# Minibinder mutations against a DUF6950 domain-containing protein

The target is a DUF6950 domain-containing protein.

Target sequence: MTPLYAEVNRWLATDHRWGVADCITLPADWVLRMTGADPAEDIRLTYGSAGEAQLAWRFFTDPLGCVAPRMDRCGLRVTTGPVAGDVGLLLISDGGPPMPHGALCLGGKWAVKTQASGVLAVDRPKIIAAWEVGYCAD

Starting binder sequence: MIRKFINVATNEVVELDDDDLTAEPEPSVYLVDGELLALVTFVDKDGNEYVEVKDSDGHYKVYEKVR

In silico complex, binder last:
């Protein structure tokens, strides 16, 4: 079982919980696992709802301002051609107007942890930004 | 921290200390200049409702909470 497949299985087996296992923290778990650096180090456990994530971190109105500096501190480079194992910020509709979500690139589709719909595999989403993780499938 | 908000009832831009506000746990749907957006509603102690303004939005927009 590849590390990437194992990560998707971990997301599928994990209940959504803001601040612990959500669209922000789960992609950060993957970055931490692959690189040893945690882009969500100062964010985890600081919020318990979408509203609190916005209040604390402005994630929904300024997702790039929240995420990009943290990715940079972890040494992750921006990419416009994301590949399997890279992470990104996407605009995702989960029963309503689209909202920013962190996501994991699977190569053809993106895995996204949602509050209402579990783990989605999304084809050709609108991408706000993506970062190279350096995942190697061997 | 002082941030910019729009009062939903008046559509006035105000600066408020976010320590004085409570965020509703789930986003609501707003009609904003003809577009539907999911936005977090903030509430003060008097029950006034606000949404946060992005710094890059230099234009006044009309916000209407949709139910």
């Amino acid at each position: 079982m590849t590390p990437l497949y194992a990560e998707v299985n971990r997301w599928l087996a994990t209940d959504h919980r803001w601040g612990v296992a959500d669209c922000i923290t789960l992609p950060a778990d993957w970055v931490l696992r692959m690189t040893g650096a945690d882009p969500a180090e100062d964010i985890r456990l600081t919020y318990g709802s979408a509203g609190e994530a916005q209040l604390a971190w402005r994630f929904f109105t300024d997702p790039l301002g929240c995420v990009a500096p943290r990715m940079d501190r972890c040494g992750l480079r921006v990419t416009t051609g994301p590949v399997a194992g890279d992470v990104g910020l996407l605009l995702i509709s989960d029963g309503g107007p689209p909202m920013p979500h962190g996501a994991l690139c699977l190569g053809g589709k993106w895995a996204v942890k949602t509050q209402a719909s579990g783990v989605l595999a999304v084809d050709r989403p609108k991408i706000i930004a993506a970062w190279e993780v350096g995942y190697c499938a061997d | 921290m002082i941030r910019k908000f729009i009062n939903v009832a008046t559509n006035e831009v105000v600066e408020l200390d976010d320590d004085d506000l409570t965020a509703e746990p789930e986003p609501s749907v707003y009609l904003v200049d003809g577009e539907l957006l999911a936005l977090v509603t903030f509430v003060d102690k008097d029950g006034n409702e606000y949404v946060e303004v992005k710094d890059s939005d230099g234009h006044y927009k009309v916000y209407e909470k949709v139910r």

All structures and binding effects described here are computational predictions, not measurements.

## Leu37Met

For the Leu37Met variant, predicted binding to the target is about unchanged. Binder Leu37, in strand 4, only grazes target Pro97, and methionine does the same. Exchanging two similarly sized hydrophobic side chains seems to matter little here, and the starting design remains the running best.

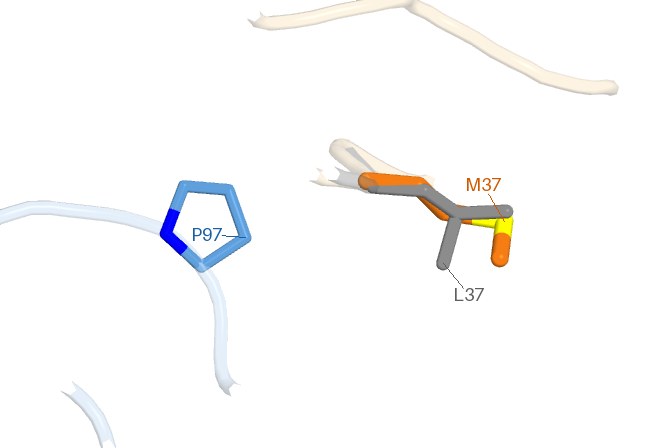
Leu37Met beside target Pro97, with the old side chain in gray, the new one in orange and the target in blue. In every panel, a dashed line is a polar contact in that particular model; the discussion ignores those that don't recur across predictions.

## Phe42Asp

The Phe42Asp variant is predicted to bind far worse. Binder Phe42, in strand 5, rests against Gln54 and Leu55 of a target helix, whereas the mutant cannot be placed reliably on the target. A short, charged side chain is probably a poor partner for that leucine, and the mutation is dropped.

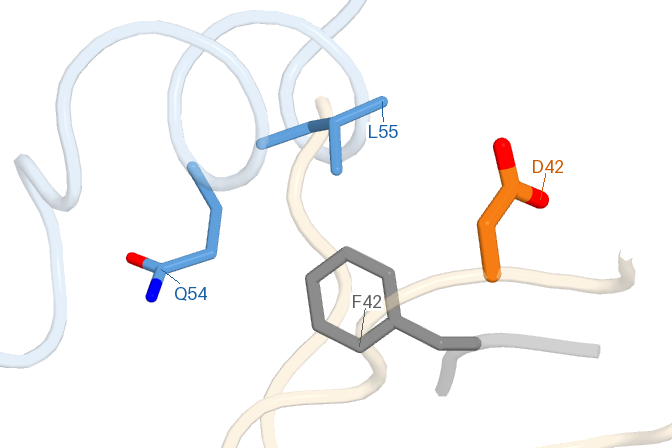
Phe42Asp superimposed on the earlier pose, with target Gln54 and Leu55.

## Asp18Glu

Asp18Glu yields a binder expected to grip the target much less firmly than the running best. Binder Asp18 lies in a loop against target Leu55, and no dependable complex emerges with glutamate. The charge is conserved, so the extra methylene may be hard to accommodate. Aspartate stays.

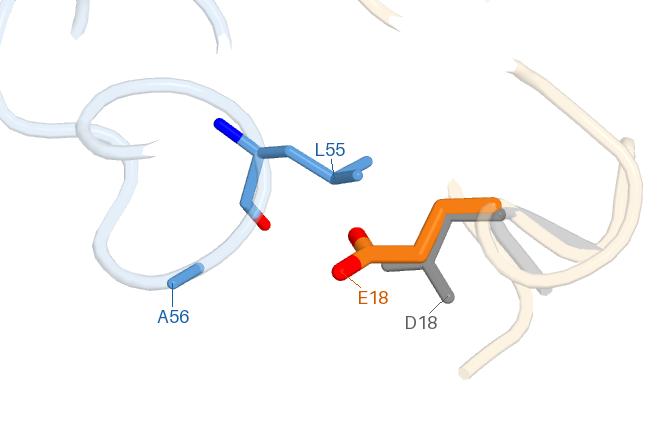
Asp18Glu overlaid on the earlier pose, near target Leu55 and Ala56.

## Leu37Phe/Val40Ala/Asp55Ala

The Leu37Phe/Val40Ala/Asp55Ala mutant looks like a large step backward in the predictions and is discarded. In the running best, loop residue Val40 packs against target Gly51 and Gln54, while binder Leu37 is peripheral and binder Asp55 makes no lasting contact. The candidate's placement is uncertain. Trimming the valine could leave a gap over the target helix, but the three effects cannot be separated.

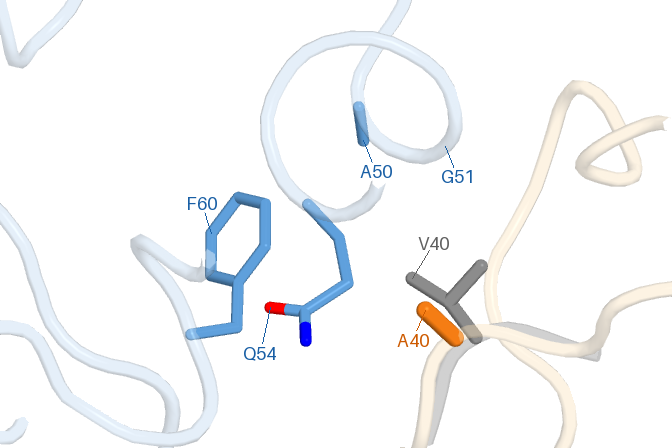
Val40Ala on the earlier pose, with target Ala50, Gly51, Gln54 and Phe60.

## Asp55Tyr

For the Asp55Tyr variant, computed binding deteriorates sharply, and the running best stands. Binder Asp55 has no consistent partner on the target, so contacts do not explain why the mutant lacks a well-defined binding mode. Aspartate often stabilizes turns, and an effect on the binder's own loop is one possibility.

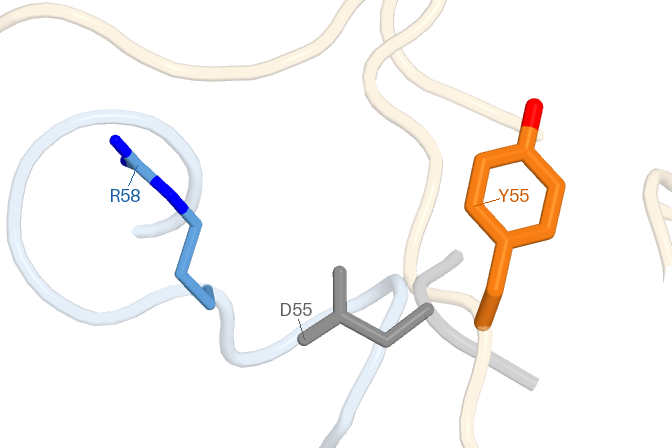
Binder mutation Asp55Tyr, shown with target Arg58.

## Arg3Phe/Leu36Thr/Ala38Val

The Arg3Phe/Leu36Thr/Ala38Val variant binds far worse in the model and is set aside. Binder Arg3, in strand 1, hydrogen-bonds to the backbone of target Leu55 and lies against target Arg58. In binder strand 4, Leu36 skims target Pro97, and Ala38 meets target Pro97 and Met99. Phenylalanine cannot supply the side-chain hydrogen bond, but with three mutations and no trustworthy pose, the cause remains open.

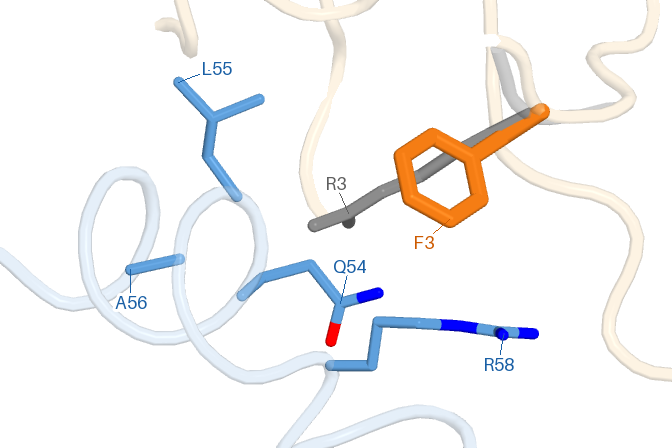
Arg3Phe superimposed on the earlier pose, with target Gln54, Leu55, Ala56 and Arg58.

## Leu37Ala

Leu37Ala yields a binder with a much weaker predicted grip than the running best, so leucine is retained. The mutant has no settled position on the target, which the marginal contact between binder Leu37 and target Pro97 hardly explains. Since methionine is tolerated, a sizeable hydrophobic side chain may be needed here to support the binder's fold.

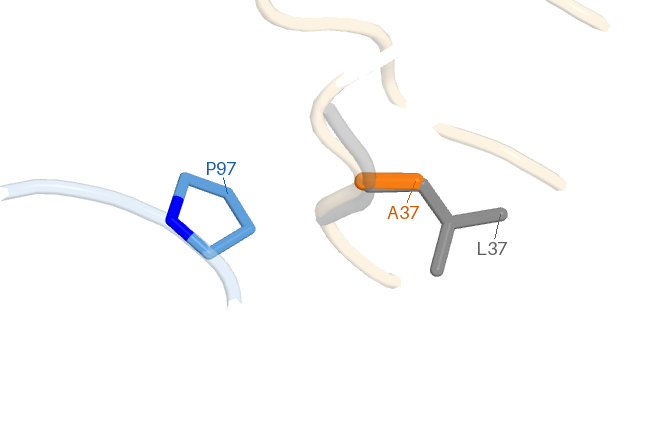
Leu37Ala overlaid on the earlier pose, beside target Pro97.

## Pro25His/Glu26Leu/Leu37Trp

The Pro25His/Glu26Leu/Leu37Trp mutant looks like a major setback for predicted binding and is not kept. The backbone of binder Pro25 hydrogen-bonds with that of target Ala50 and Gly51, and binder Glu26 hydrogen-bonds to target Gln115. Replacing proline may loosen this loop, and leucine has no polar side-chain group. The mutant complex is too uncertain to test either idea, and the tryptophan may also contribute.

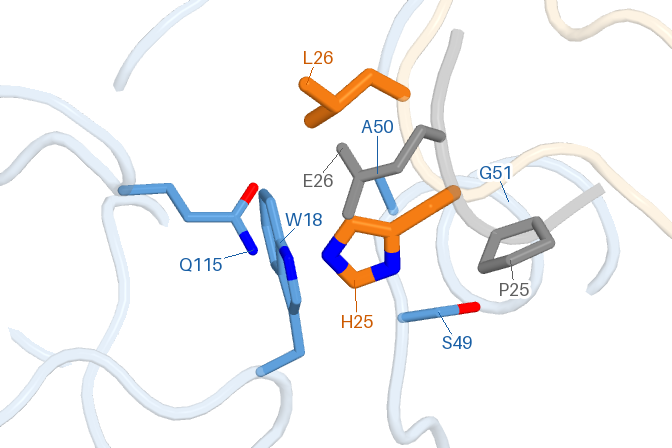
Pro25His and Glu26Leu, with target Trp18, Ser49, Ala50, Gly51 and Gln115.

## Arg3Ser

For the Arg3Ser variant, modelled binding deteriorates, and arginine stays. Serine removes the positive charge that binder Arg3 holds close to target Arg58, yet no reliable pose results. It is probably too short to preserve the packing on that arginine or the hydrogen bond to the target Leu55 backbone.

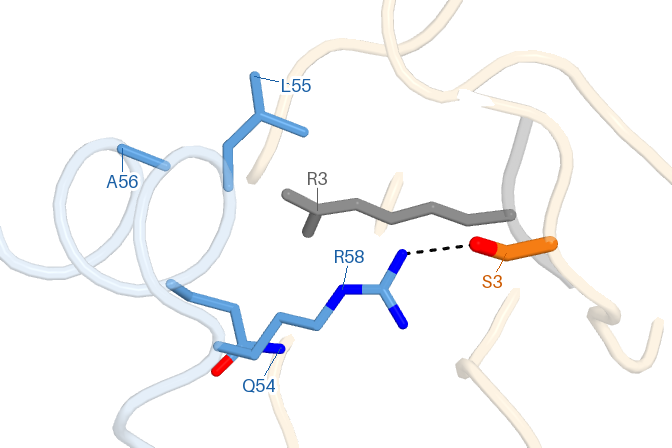
Arg3Ser near target Gln54, Leu55, Ala56 and Arg58.

## Glu52Asp

The Glu52Asp variant is expected to bind far worse and is dropped. From a binder loop, Glu52 forms a salt bridge with target Arg58, packs against it and hydrogen-bonds to target Gln54. With aspartate, the arrangement of the complex is unresolved. The charge is the same, which suggests that glutamate's longer reach matters.

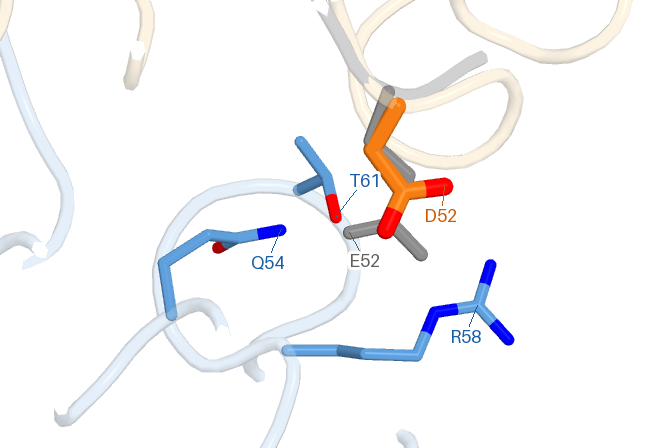
Glu52Asp on the earlier pose, with target Gln54, Arg58 and Thr61.

## Arg3His

Arg3His yields a binder predicted to grip the target far more firmly than the running best. Binder His3 gives up the hydrogen bond to the target Leu55 backbone, but still packs against target Arg58 and now hydrogen-bonds to it. Mostly neutral histidine plausibly relieves the repulsion between the two arginines while keeping bulk that serine lacks. This candidate becomes the running best.

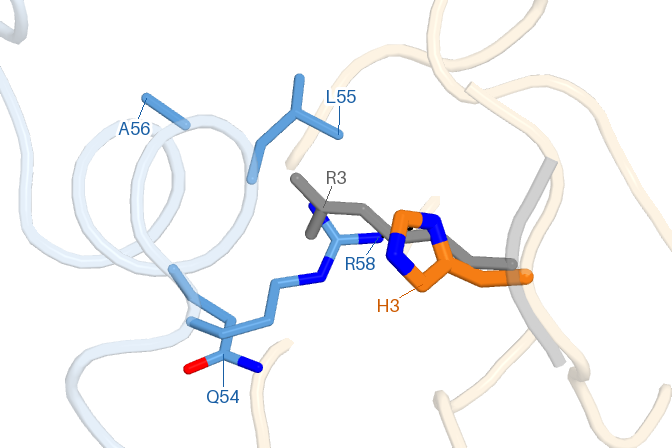
Arg3His with target Gln54, Leu55, Ala56 and Arg58.

## Leu21Ala/Pro27Ala/Val40Leu

By prediction, the Leu21Ala/Pro27Ala/Val40Leu mutant is a long step backward, and the Arg3His design stands. All three positions lie in binder loops: Leu21 brushes target Leu55, Pro27 sits against target Ala50 and Met99, and Val40 covers target Gly51 and Gln54. The candidate cannot be positioned with confidence. The alanines remove nonpolar surface and the leucine may crowd the helix, although none is tested alone.

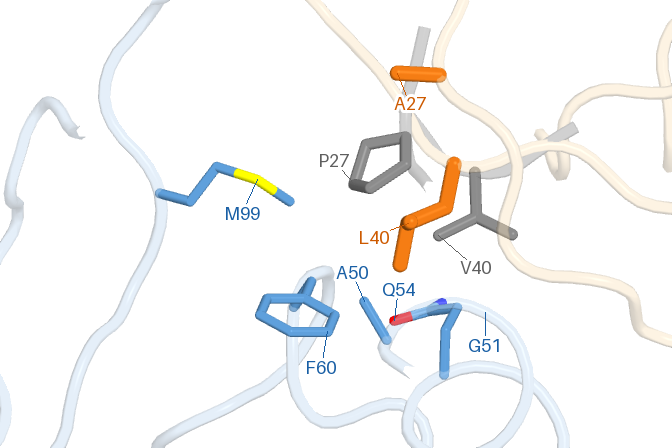
Val40Leu and Pro27Ala on the earlier pose, with target Ala50, Gly51, Gln54, Phe60 and Met99.

## Pro25Glu/Leu37Tyr/Glu52Ala

For the Pro25Glu/Leu37Tyr/Glu52Ala variant, predicted binding falls steeply, and the mutations are discarded. No credible complex is obtained. Alanine at binder position 52 cannot form the salt bridge to target Arg58, and losing binder Pro25 may disturb the backbone pairing with target Ala50 and Gly51. Either change, or the tyrosine at the interface edge, could be responsible.

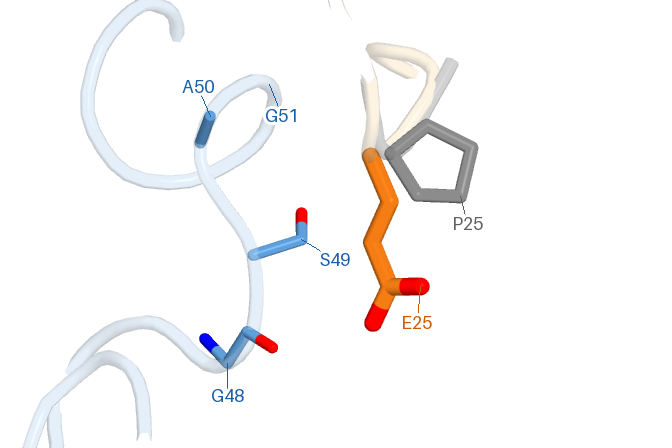
Pro25Glu overlaid on the earlier pose, with target Gly48, Ser49, Ala50 and Gly51.

## Phe42Leu

The Phe42Leu variant binds the target better, according to the prediction. Where binder Phe42 touches target Gln54 and Leu55, leucine packs only against the latter. Together with the aspartate result, this suggests that the site needs a hydrophobic side chain but no aromatic ring, and that the smaller one fits more easily. Phe42Leu joins Arg3His in the running best.

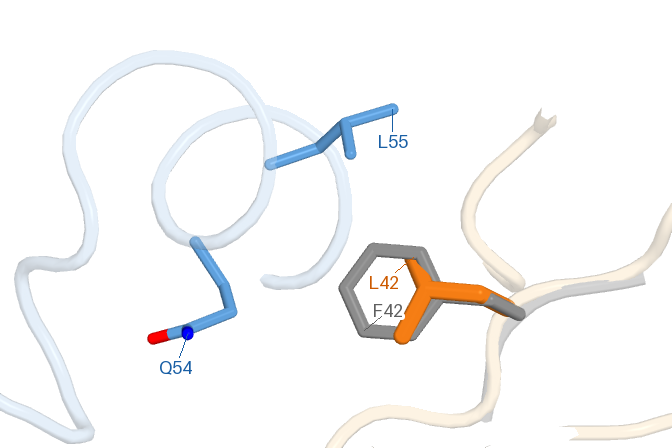
Phe42Leu beside target Gln54 and Leu55.

## Phe5Ile/Leu37Met/Lys54Pro

Phe5Ile/Leu37Met/Lys54Pro yields a binder with a firmer computed grip than the running best, and all three mutations are carried forward. Binder Lys54, in a loop, hydrogen-bonds to the backbone of target Thr61, whereas proline packs against that residue. Binder position 5 loses its faint contact with target Arg58, and position 37 still grazes target Pro97.

Elsewhere, binder Met1 gains packing on target Trp57 and Arg58, and binder His3 moves its hydrogen bond from target Arg58 to the target Leu55 backbone. Target Arg58 also loses a salt bridge with binder Asp18 and packing with binder Glu52. Proline may stiffen its loop favorably, but no single mutation can be credited.

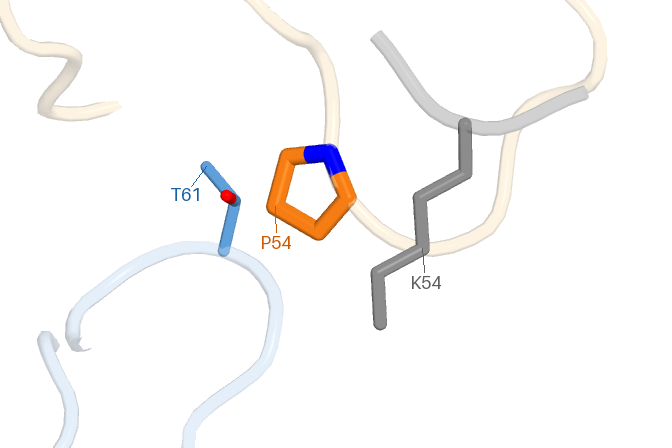
Lys54Pro beside target Thr61, with the old binder superimposed on the new pose.

## Ala38Arg

The Ala38Arg mutant looks like a step backward in predicted binding and is not adopted. Arginine keeps alanine's contacts with target Pro97 and Met99 and also reaches target Gly96, while binder Glu52 regains packing on target Arg58. However, binder Met1, Val29 and Pro54 lose their packing on target Trp57, Pro97 and Thr61, respectively. Fitting a long, charged side chain against this largely nonpolar patch may shift the whole binder.

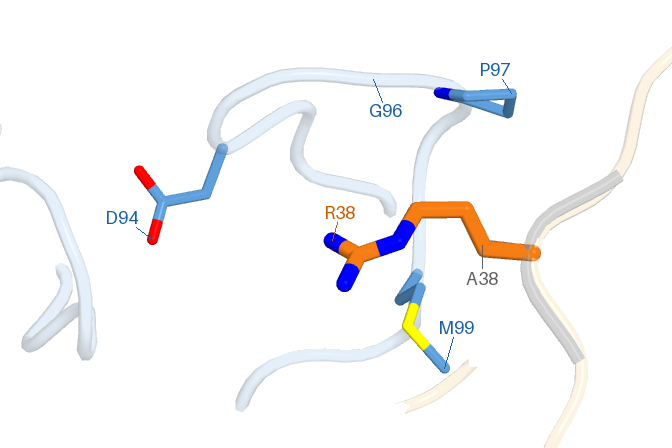
Ala38Arg with target Asp94, Gly96, Pro97 and Met99.

## Ala38Met

For the Ala38Met variant, modelled binding stays about the same, so the running best keeps alanine. Like arginine, methionine adds target Gly96 to the contacts with target Pro97 and Met99, but without the losses elsewhere. The patch apparently accepts a flexible, uncharged side chain without rewarding the added contact.

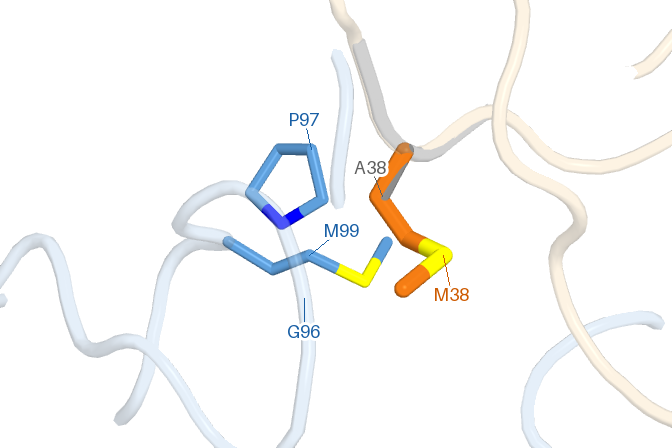
Ala38Met with target Gly96, Pro97 and Met99.

## Arg3His/Phe5Ile/Leu37Met/Phe42Leu/Lys54Pro

The best design overall carries Arg3His/Phe5Ile/Leu37Met/Phe42Leu/Lys54Pro. It is predicted to bind far better than the starting design, and its interface is modelled with confidence.

Final binder sequence: MIHKIINVATNEVVELDDDDLTAEPEPSVYLVDGELMALVTLVDKDGNEYVEVPDSDGHYKVYEKVR

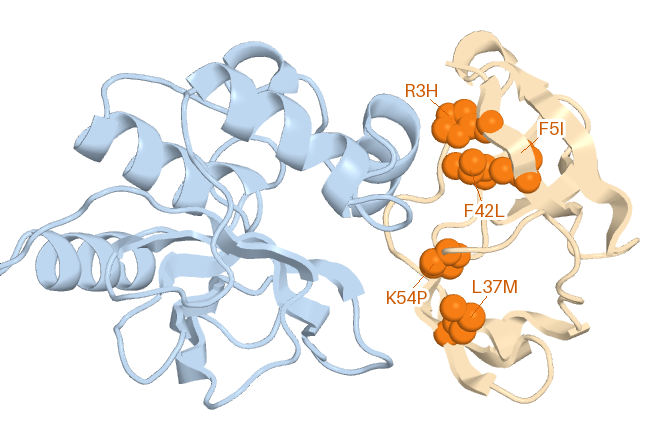
The final complex, with the target in pale blue, the binder in pale orange and the side chains that differ from the start as orange spheres.

The predictions favor a binder that covers the target helix around Gly51, Gln54 and Leu55 with mostly nonpolar side chains. Binder Leu21, Ala23, Val40 and Leu42 provide this surface, joined by Asp18. At binder position 42, leucine is preferred to phenylalanine and aspartate is strongly disfavored, while position 18 fares much better with aspartate than with glutamate.

Near target Arg58, the favored binder residues are histidine at position 3, which offers packing and hydrogen bonding with little positive charge, and glutamate at position 52, which reaches far enough for a salt bridge. Serine and aspartate, respectively, are poor substitutes. Binder Met1 and Pro54 extend the packing to target Trp57 and Thr61, although their individual value is unknown.

The binder loop containing Pro25, Glu26 and Pro27 supplies hydrogen bonds and packing and appears best left intact, on evidence from combined mutations only. Facing target Pro97 and Met99, binder position 38 favors alanine or methionine over arginine. Positions with little or no target contact also matter: the predictions favor leucine or methionine over alanine at binder position 37, and aspartate over tyrosine at binder position 55.